The surface this binder covers, on a spore coat protein from Bacillales, consists of a short helical stretch with exposed hydrophobic side chains, bordered by acidic residues and lysines. The binder, a 73-residue miniprotein, started out with a β-sheet laid across that patch.

Target sequence: MPVFPDEIDLLSLFECEPKLLDTSSKDYPFYYNEATYQFSNGEEDFFVMLSPSYGEVKIQVTKRSSNRLISLLDLKRVDKFEIIADKKDHSSILVTVVNEDSLQMIEIDFKPYFKQIFKEHLTR

Starting binder: GLTIEEDDDGNLTAEFESPDAKFHIRAKDDKLVALFSSKSGRRVVIKLKVKTKEERRESFFAVVAFFLSLVNN

Predicted structure:
């Protein structure tokens, strides 16, 4: 089962309340919902969509001044979504995809500026 | 039951769970975030900026008291 942070941790990291897809039941677990976050670091605007139980992550990054697309990450089989840093001047995550013969790791900084590093490791 | 923890830097967390309600409060660095939910469907989200360690502590315990009042009523 995919591993994602709790809603409180994401609220802290993104500093905004998510828009939840299913609001028909107030006790519906966050893990089985779809959450959309929109926030900015002053230079870039971020659109983040998470579906933890499905392991789905979409992260769209645009330049705030021009609305130009910088990055679009659209992953359908995420195994792990980790918060690596949640500090005043440094926010980052690590997204992990485990395949039969490889491990893909995507590091993303949200603050102070957008940074993305993709690494692939062969596991034989 | 209610669990409160404070670290050496003055960061505070609270967790509460019962059959009828649960809540989680995190006051870390310059921000406080909190979530309350109940079986009846009541949901409260709090997000605050806290500028000092003193403000962080004051806001944290104010939110704890507020959420406990929601649990008891």
């Amino acid at each position: 089962m995919p591993v994602f942070p709790d809603e409180i941790d994401l609220l802290s990291l993104f500093e905004c309340e998510p828009k939840l897809l299913d609001t028909s039941s107030k006790d519906y677990p966050f893990y089985y919902n779809e959450a959309t976050y929109q926030f900015s670091n002053g230079e870039e605007d971020f659109f983040v969509m998470l579906s933890p139980s499905y392991g789905e992550v979409k992260i769209q990054v645009t330049k705030r001044s021009s609305n130009r697309l910088i990055s679009l990450l659209d992953l359908k089989r995420v195994d792990k979504f980790e918060i690596i840093a949640d500090k005043k001047d440094h926010s980052s995550i690590l997204v992990t995809v485990v395949n039969e013969d490889s491990l893909q790791m995507i590091e993303i900084d949200f603050k102070p500026y957008f940074k993305q590093i993709f690494k692939e490791h062969l596991t034989r | 039951g209610l669990t409160i923890e404070e670290d050496d830097d003055g960061n505070l967390t609270a967790e509460f769970e019962s059959p009828d309600a649960k809540f989680h409060i995190r006051a870390k660095d310059d921000k406080l975030v909190a979530l309350f939910s109940s079986k009846s469907g009541r949901r409260v989200v709090i997000k605050l900026k806290v500028k000092t360690k003193e403000e962080r502590r004051e806001s944290f315990f104010a939110v704890v008291a507020f959420f406990l009042s929601l649990v008891n009523n």

All structures and binding outcomes described here were computed, with nothing measured in the lab.

In the starting model, binder His24, Val33, Leu35 and Val45 covered the target's Ile8 and Leu11. Around them, binder Arg26, Lys31 and Arg43 formed salt bridges to target carboxylates. Each new design was built from the current lead, the best sequence up to that point, and compared with it.

The first design carried L35F and was expected to be a weaker binder than the start. Binder Leu35, on strand 4, had nestled against target Glu7, Ile8 and Leu11. With phenylalanine there, the binder could not be placed reliably, which suggests that a rigid ring fitted poorly. Leucine stayed.

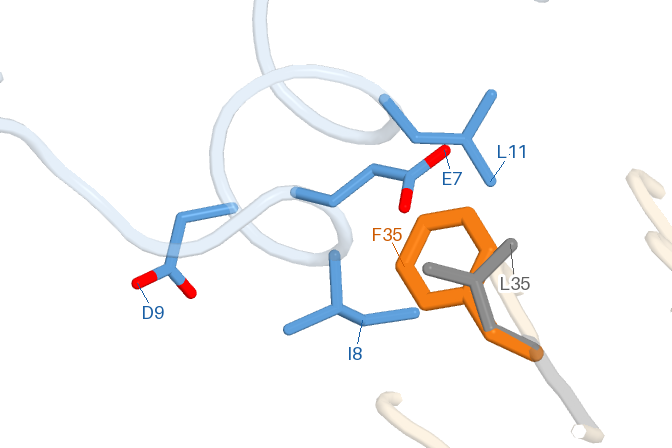
L35F overlaid on the earlier pose, with the old side chain in gray, the new one in orange, and target Glu7, Ile8, Asp9 and Leu11 in blue. Here and below, any dashes link polar atoms that lie close in one sampled model; the text follows the consensus of the predictions, so the two can differ.

K28R, on strand 3, gave a predicted stronger binder and became the current lead. Neither lysine nor arginine held a consistent contact with the target, although nearby binder Asp30 now rested against target Lys88. The benefit may have been indirect, through the positioning of that loop.

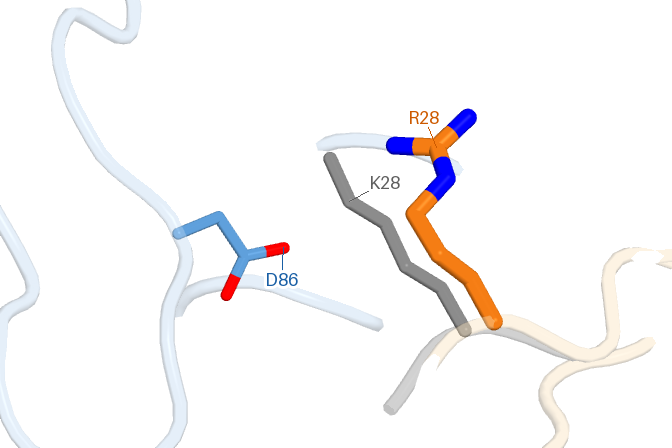
K28R, shown with target Asp86.

H24R+D29N+S40T was also expected to bind more strongly, and all three mutations were kept. Binder Arg24 lay against target Ile8 as histidine had, while Thr40 lost the serine's faint contact with target Lys26. In a binder loop, Asn29 hydrogen-bonded to the backbone of target Asp86, which the aspartate had only grazed. Binder Arg28 also gained a salt bridge to target Asp9. Removing a negative charge near an acidic residue plausibly helped, but no mutation was tested alone.

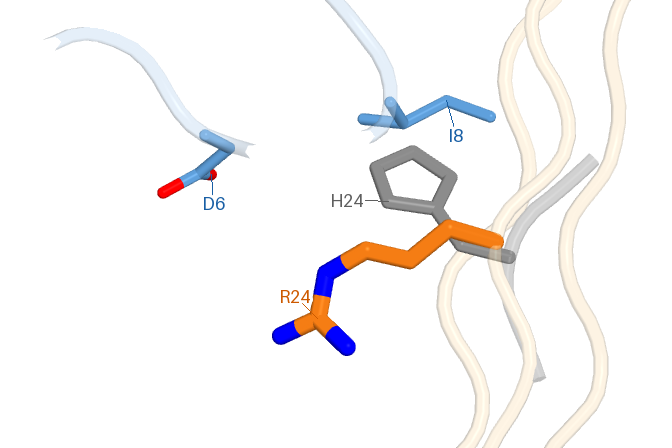
H24R, shown with target Asp6 and Ile8.

With A34K, the prediction was a much weaker binder, so the current lead stood. Binder Ala34 had only brushed target Ile8 and Leu11, and the mutant had no dependable pose. Side chains alternate faces along a strand, and both neighbours faced the target, so the lysine probably pushed bulk and charge into the binder's own core.

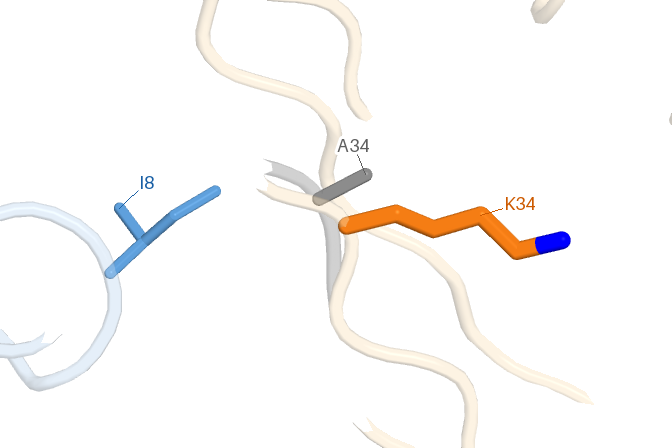
A34K, shown with target Ile8.

Next came R24E+R42E, which was expected to be a stronger binder and took over as the current lead. Binder Glu24 still leaned on target Ile8, but brought its charge close to target Asp6. Binder position 42, in a loop, had no lasting contact before or after. These contacts do not explain the gain.

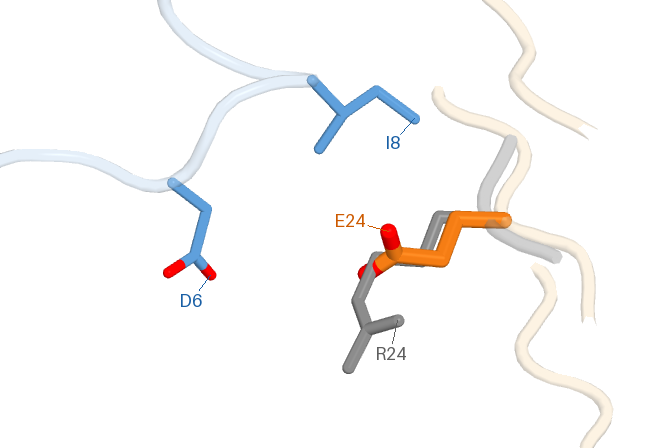
R24E, shown with target Asp6 and Ile8.

L35F+V45L+V50I was predicted to bind far more weakly and was dropped. Binder Leu35 and Val45 had both touched target Leu11, with Val45 also reaching target Glu17, while binder Val50 made no regular contact. Enlarging all three left no trustworthy pose. Crowding over target Leu11 is a reasonable guess, though the blame cannot be divided.

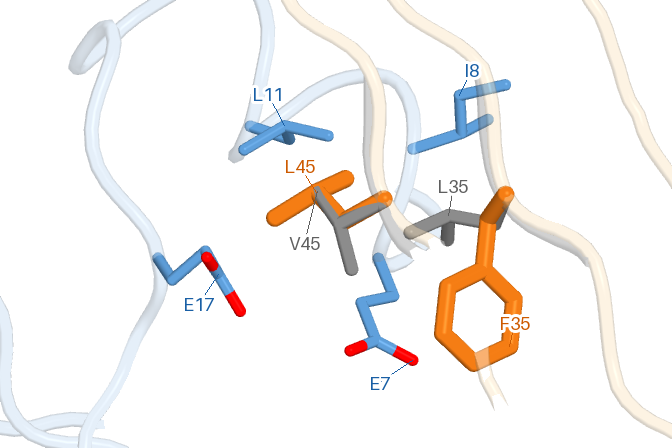
L35F+V45L overlaid on the earlier pose, with target Glu7, Ile8, Leu11 and Glu17.

Tried alone on the current lead, L35F was expected to make a much weaker binder and was discarded. Leucine's fit against target Glu7, Ile8 and Leu11 again gave way to an uncertain placement. The phenylalanine was therefore enough to cause a large predicted loss without either valine mutation.

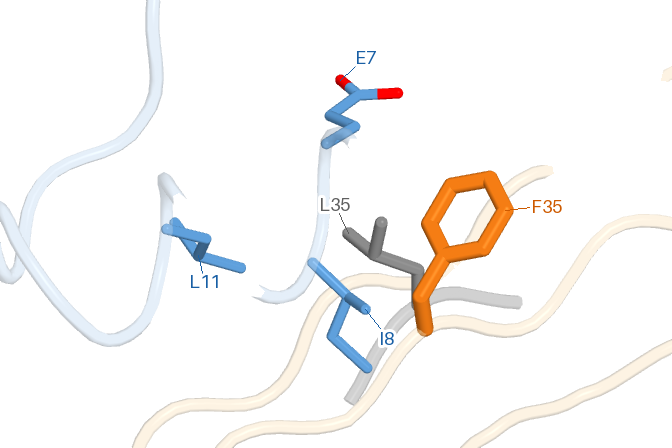
L35F, shown with target Glu7, Ile8 and Leu11.

E24L produced a predicted weaker binder, and the glutamate was retained. Binder Leu24 touched target Ile8, as Glu24 had, and removed the like-charge pairing with target Asp6. That looks favorable on paper, but the leucine found no additional partner, and the contacts leave the loss unexplained.

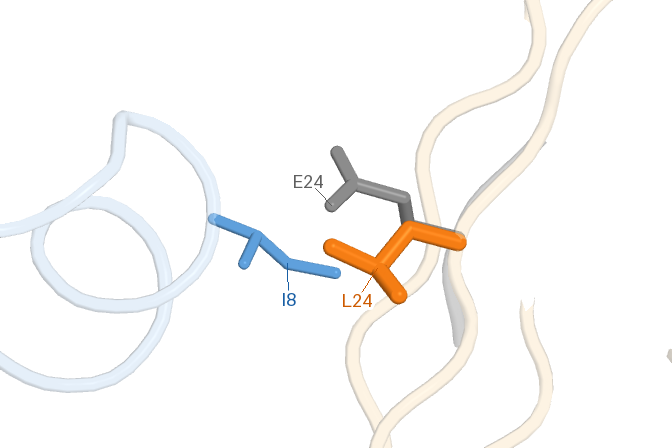
E24L, shown with target Ile8.

A far weaker binder was expected from R26A+D30G, which was set aside. Binder Arg26 on strand 3 had lain against target Ile8, which alanine scarcely reached. Gly30 gave up the binder loop's contact with target Lys88, and binder Lys49 lost its salt bridge to target Glu15. Glycine may have loosened the loop, although this design did not separate the two mutations.

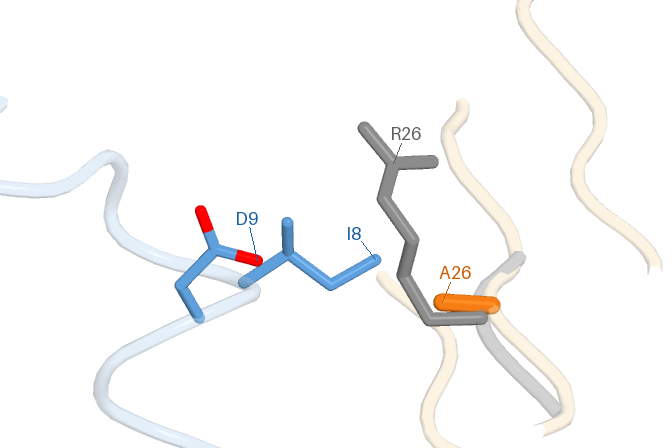
R26A, shown with target Ile8 and Asp9.

The design with A34Y+K47M+K49H was modelled as a weaker binder and went no further. On strand 5, binder Lys47 had hydrogen-bonded to the backbone of target Glu15, and Lys49 had paired with its carboxylate. Met47 still touched that glutamate but lost the backbone bond, while His49 offered a hydrogen bond in place of the salt bridge. Binder Tyr34 made no stable target contact. Gains elsewhere, including a salt bridge from binder Arg26 to target Asp6, apparently did not make up for the lost lysines or the bulk at position 34.

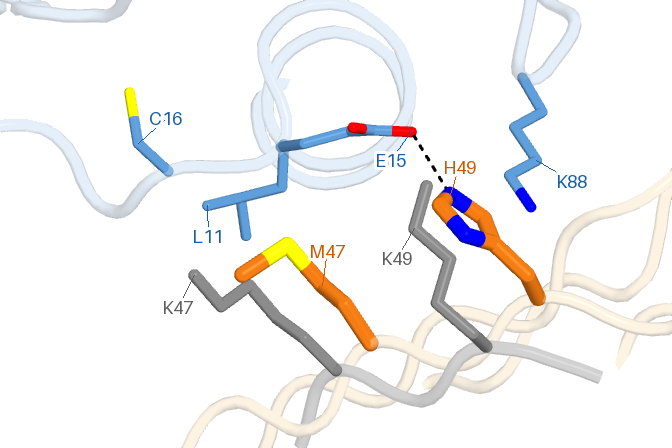
K47M+K49H, shown with target Leu11, Glu15, Cys16 and Lys88.

R28E+D30T was expected to be a much weaker binder, leaving the current lead unchanged. Binder Arg28 had formed a salt bridge with target Asp9, and binder Asp30 had rested on target Lys88. The mutant could not be positioned with confidence. Reversing the charge at position 28 probably turned attraction into repulsion, though the threonine may have contributed.

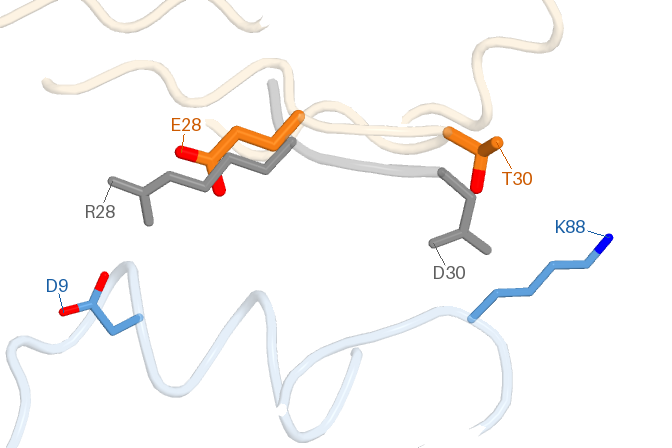
R28E+D30T, shown with target Asp9 and Lys88.

The loop mutation R43N yielded a predicted stronger binder and was adopted. It removed a salt bridge to target Glu7, and the new asparagine only skimmed target Lys26. However, the backbones of binder Ser38 and Gly41 gained hydrogen bonds to that lysine. A smaller, neutral side chain may have let the positively charged lysine approach the loop.

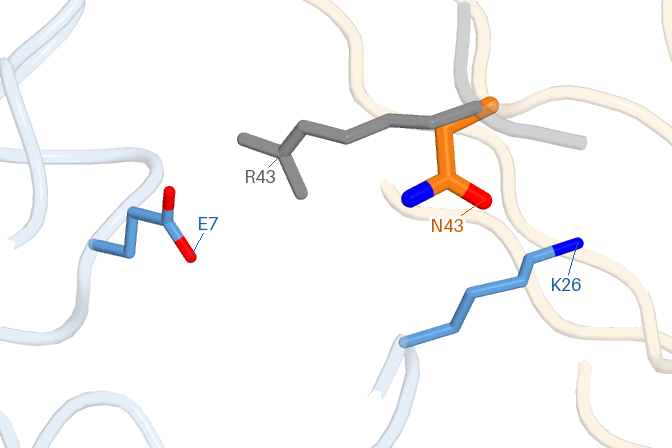
R43N, shown with target Glu7 and Lys26.

R26A+S38V was expected to bind more strongly and became the current lead. Binder Ala26 lost the arginine's salt bridge to target Asp9, and Val38 lost the backbone bond to target Lys26. The binder shifted, bringing its own Thr13 and Glu15, on strand 2, onto target Ile8, while its Val33 left that residue. The new seating may have outweighed the lost bonds. R26A had now appeared in both a loss and a gain, with different partners and backgrounds, so its own effect remained unclear.

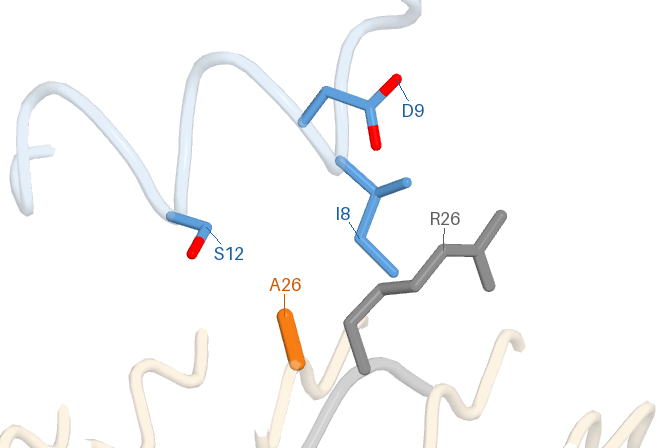
R26A, shown with target Ile8, Asp9 and Ser12.

For E15R, the expectation was a far weaker binder, and it was not kept. The binder's Glu15 had pressed against target Ile8, whereas arginine made only glancing contact with target Asp6. The pose moved again, separating binder Thr13 from target Ile8 and breaking the salt bridge between binder Lys22 and target Glu7. A positive charge might seem suited to this acidic surface, but here it appears to have unsettled the packing.

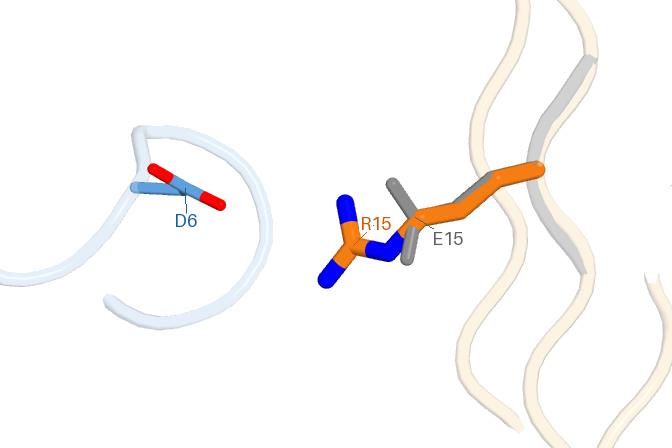
E15R, with the old binder overlaid on the new pose and target Asp6 drawn.

L35N was predicted to be a much weaker binder, so leucine remained. Binder Asn35 touched the same target residues as Leu35, namely Leu11 and Glu17. The likely difference was chemical: an amide held against a hydrophobic side chain gives up hydrogen bonds to water and gets little in return.

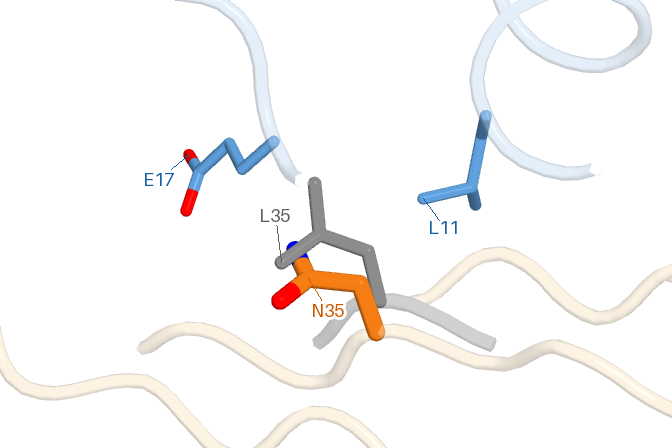
L35N, shown with target Leu11 and Glu17.

E24L, made on the current lead, was expected to give a stronger binder and was carried forward. In the shifted pose, binder Glu24 had touched target Glu7 and Ile8, placing two carboxylates close together. Leucine kept both contacts, removed the repulsion and also reached target Leu11. When this mutation was tried earlier, it had touched only Ile8, so the changed seating probably gave it a better hydrophobic site.

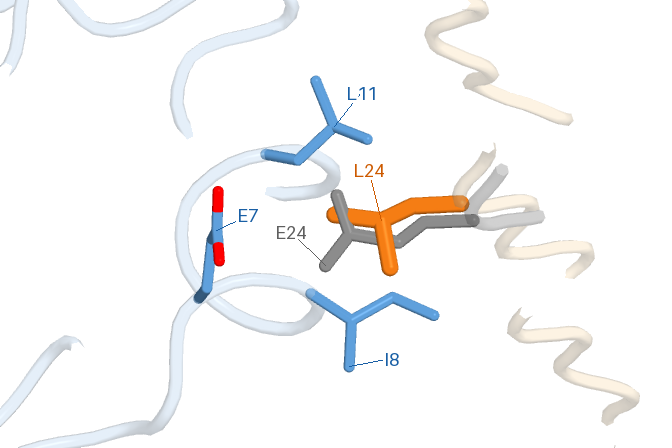
E24L, shown with target Glu7, Ile8 and Leu11.

That design was the best overall. It carried H24L+R26A+K28R+D29N+S38V+S40T+R42E+R43N, had a confidently modelled interface, and was expected to be a far stronger binder than the start.

Final binder: GLTIEEDDDGNLTAEFESPDAKFLIAARNDKLVALFSVKTGENVVIKLKVKTKEERRESFFAVVAFFLSLVNN

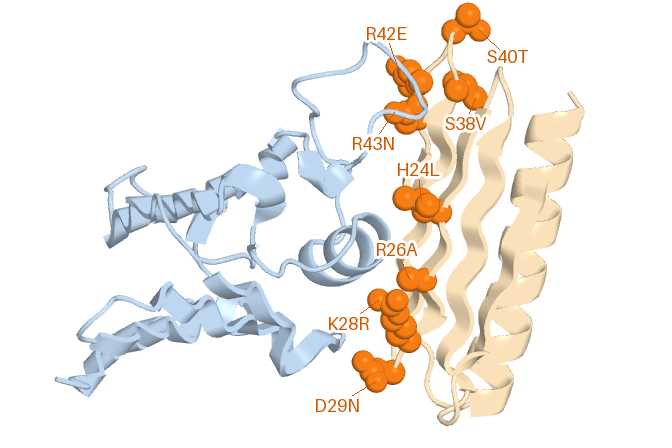
The final complex, with the target in pale blue, the binder in pale orange, and side chains that differ from the start as orange spheres.

For this target, the predictions favor a sheet with a compact aliphatic centre over the target's Ile8 and Leu11, supplied here by binder Leu24, Ala26, Val33 and Leu35, with Thr13 alongside. Position 35 preferred leucine to both a larger ring and a polar amide. Leucine at position 24 paid off only in the pose where it could reach target Leu11, so a rejected mutation can deserve another try once the binder has moved.

Around that centre, the predictions favor well-placed polar partners: binder Lys22 for target Glu7, binder Arg28 for target Asp9, binder Lys31 for target Glu15 and Asp86, and binder Lys47 for target Glu15. The binder's Asn29 and Asp30 lay along target Asp86 to Lys88, and neutral asparagine was preferred to arginine at binder position 43. The predictions argue against large side chains at binder position 34, against combinations that strip out its Arg28, Asp30 or strand 5 lysines, and against adding positive charge merely because the target is acidic.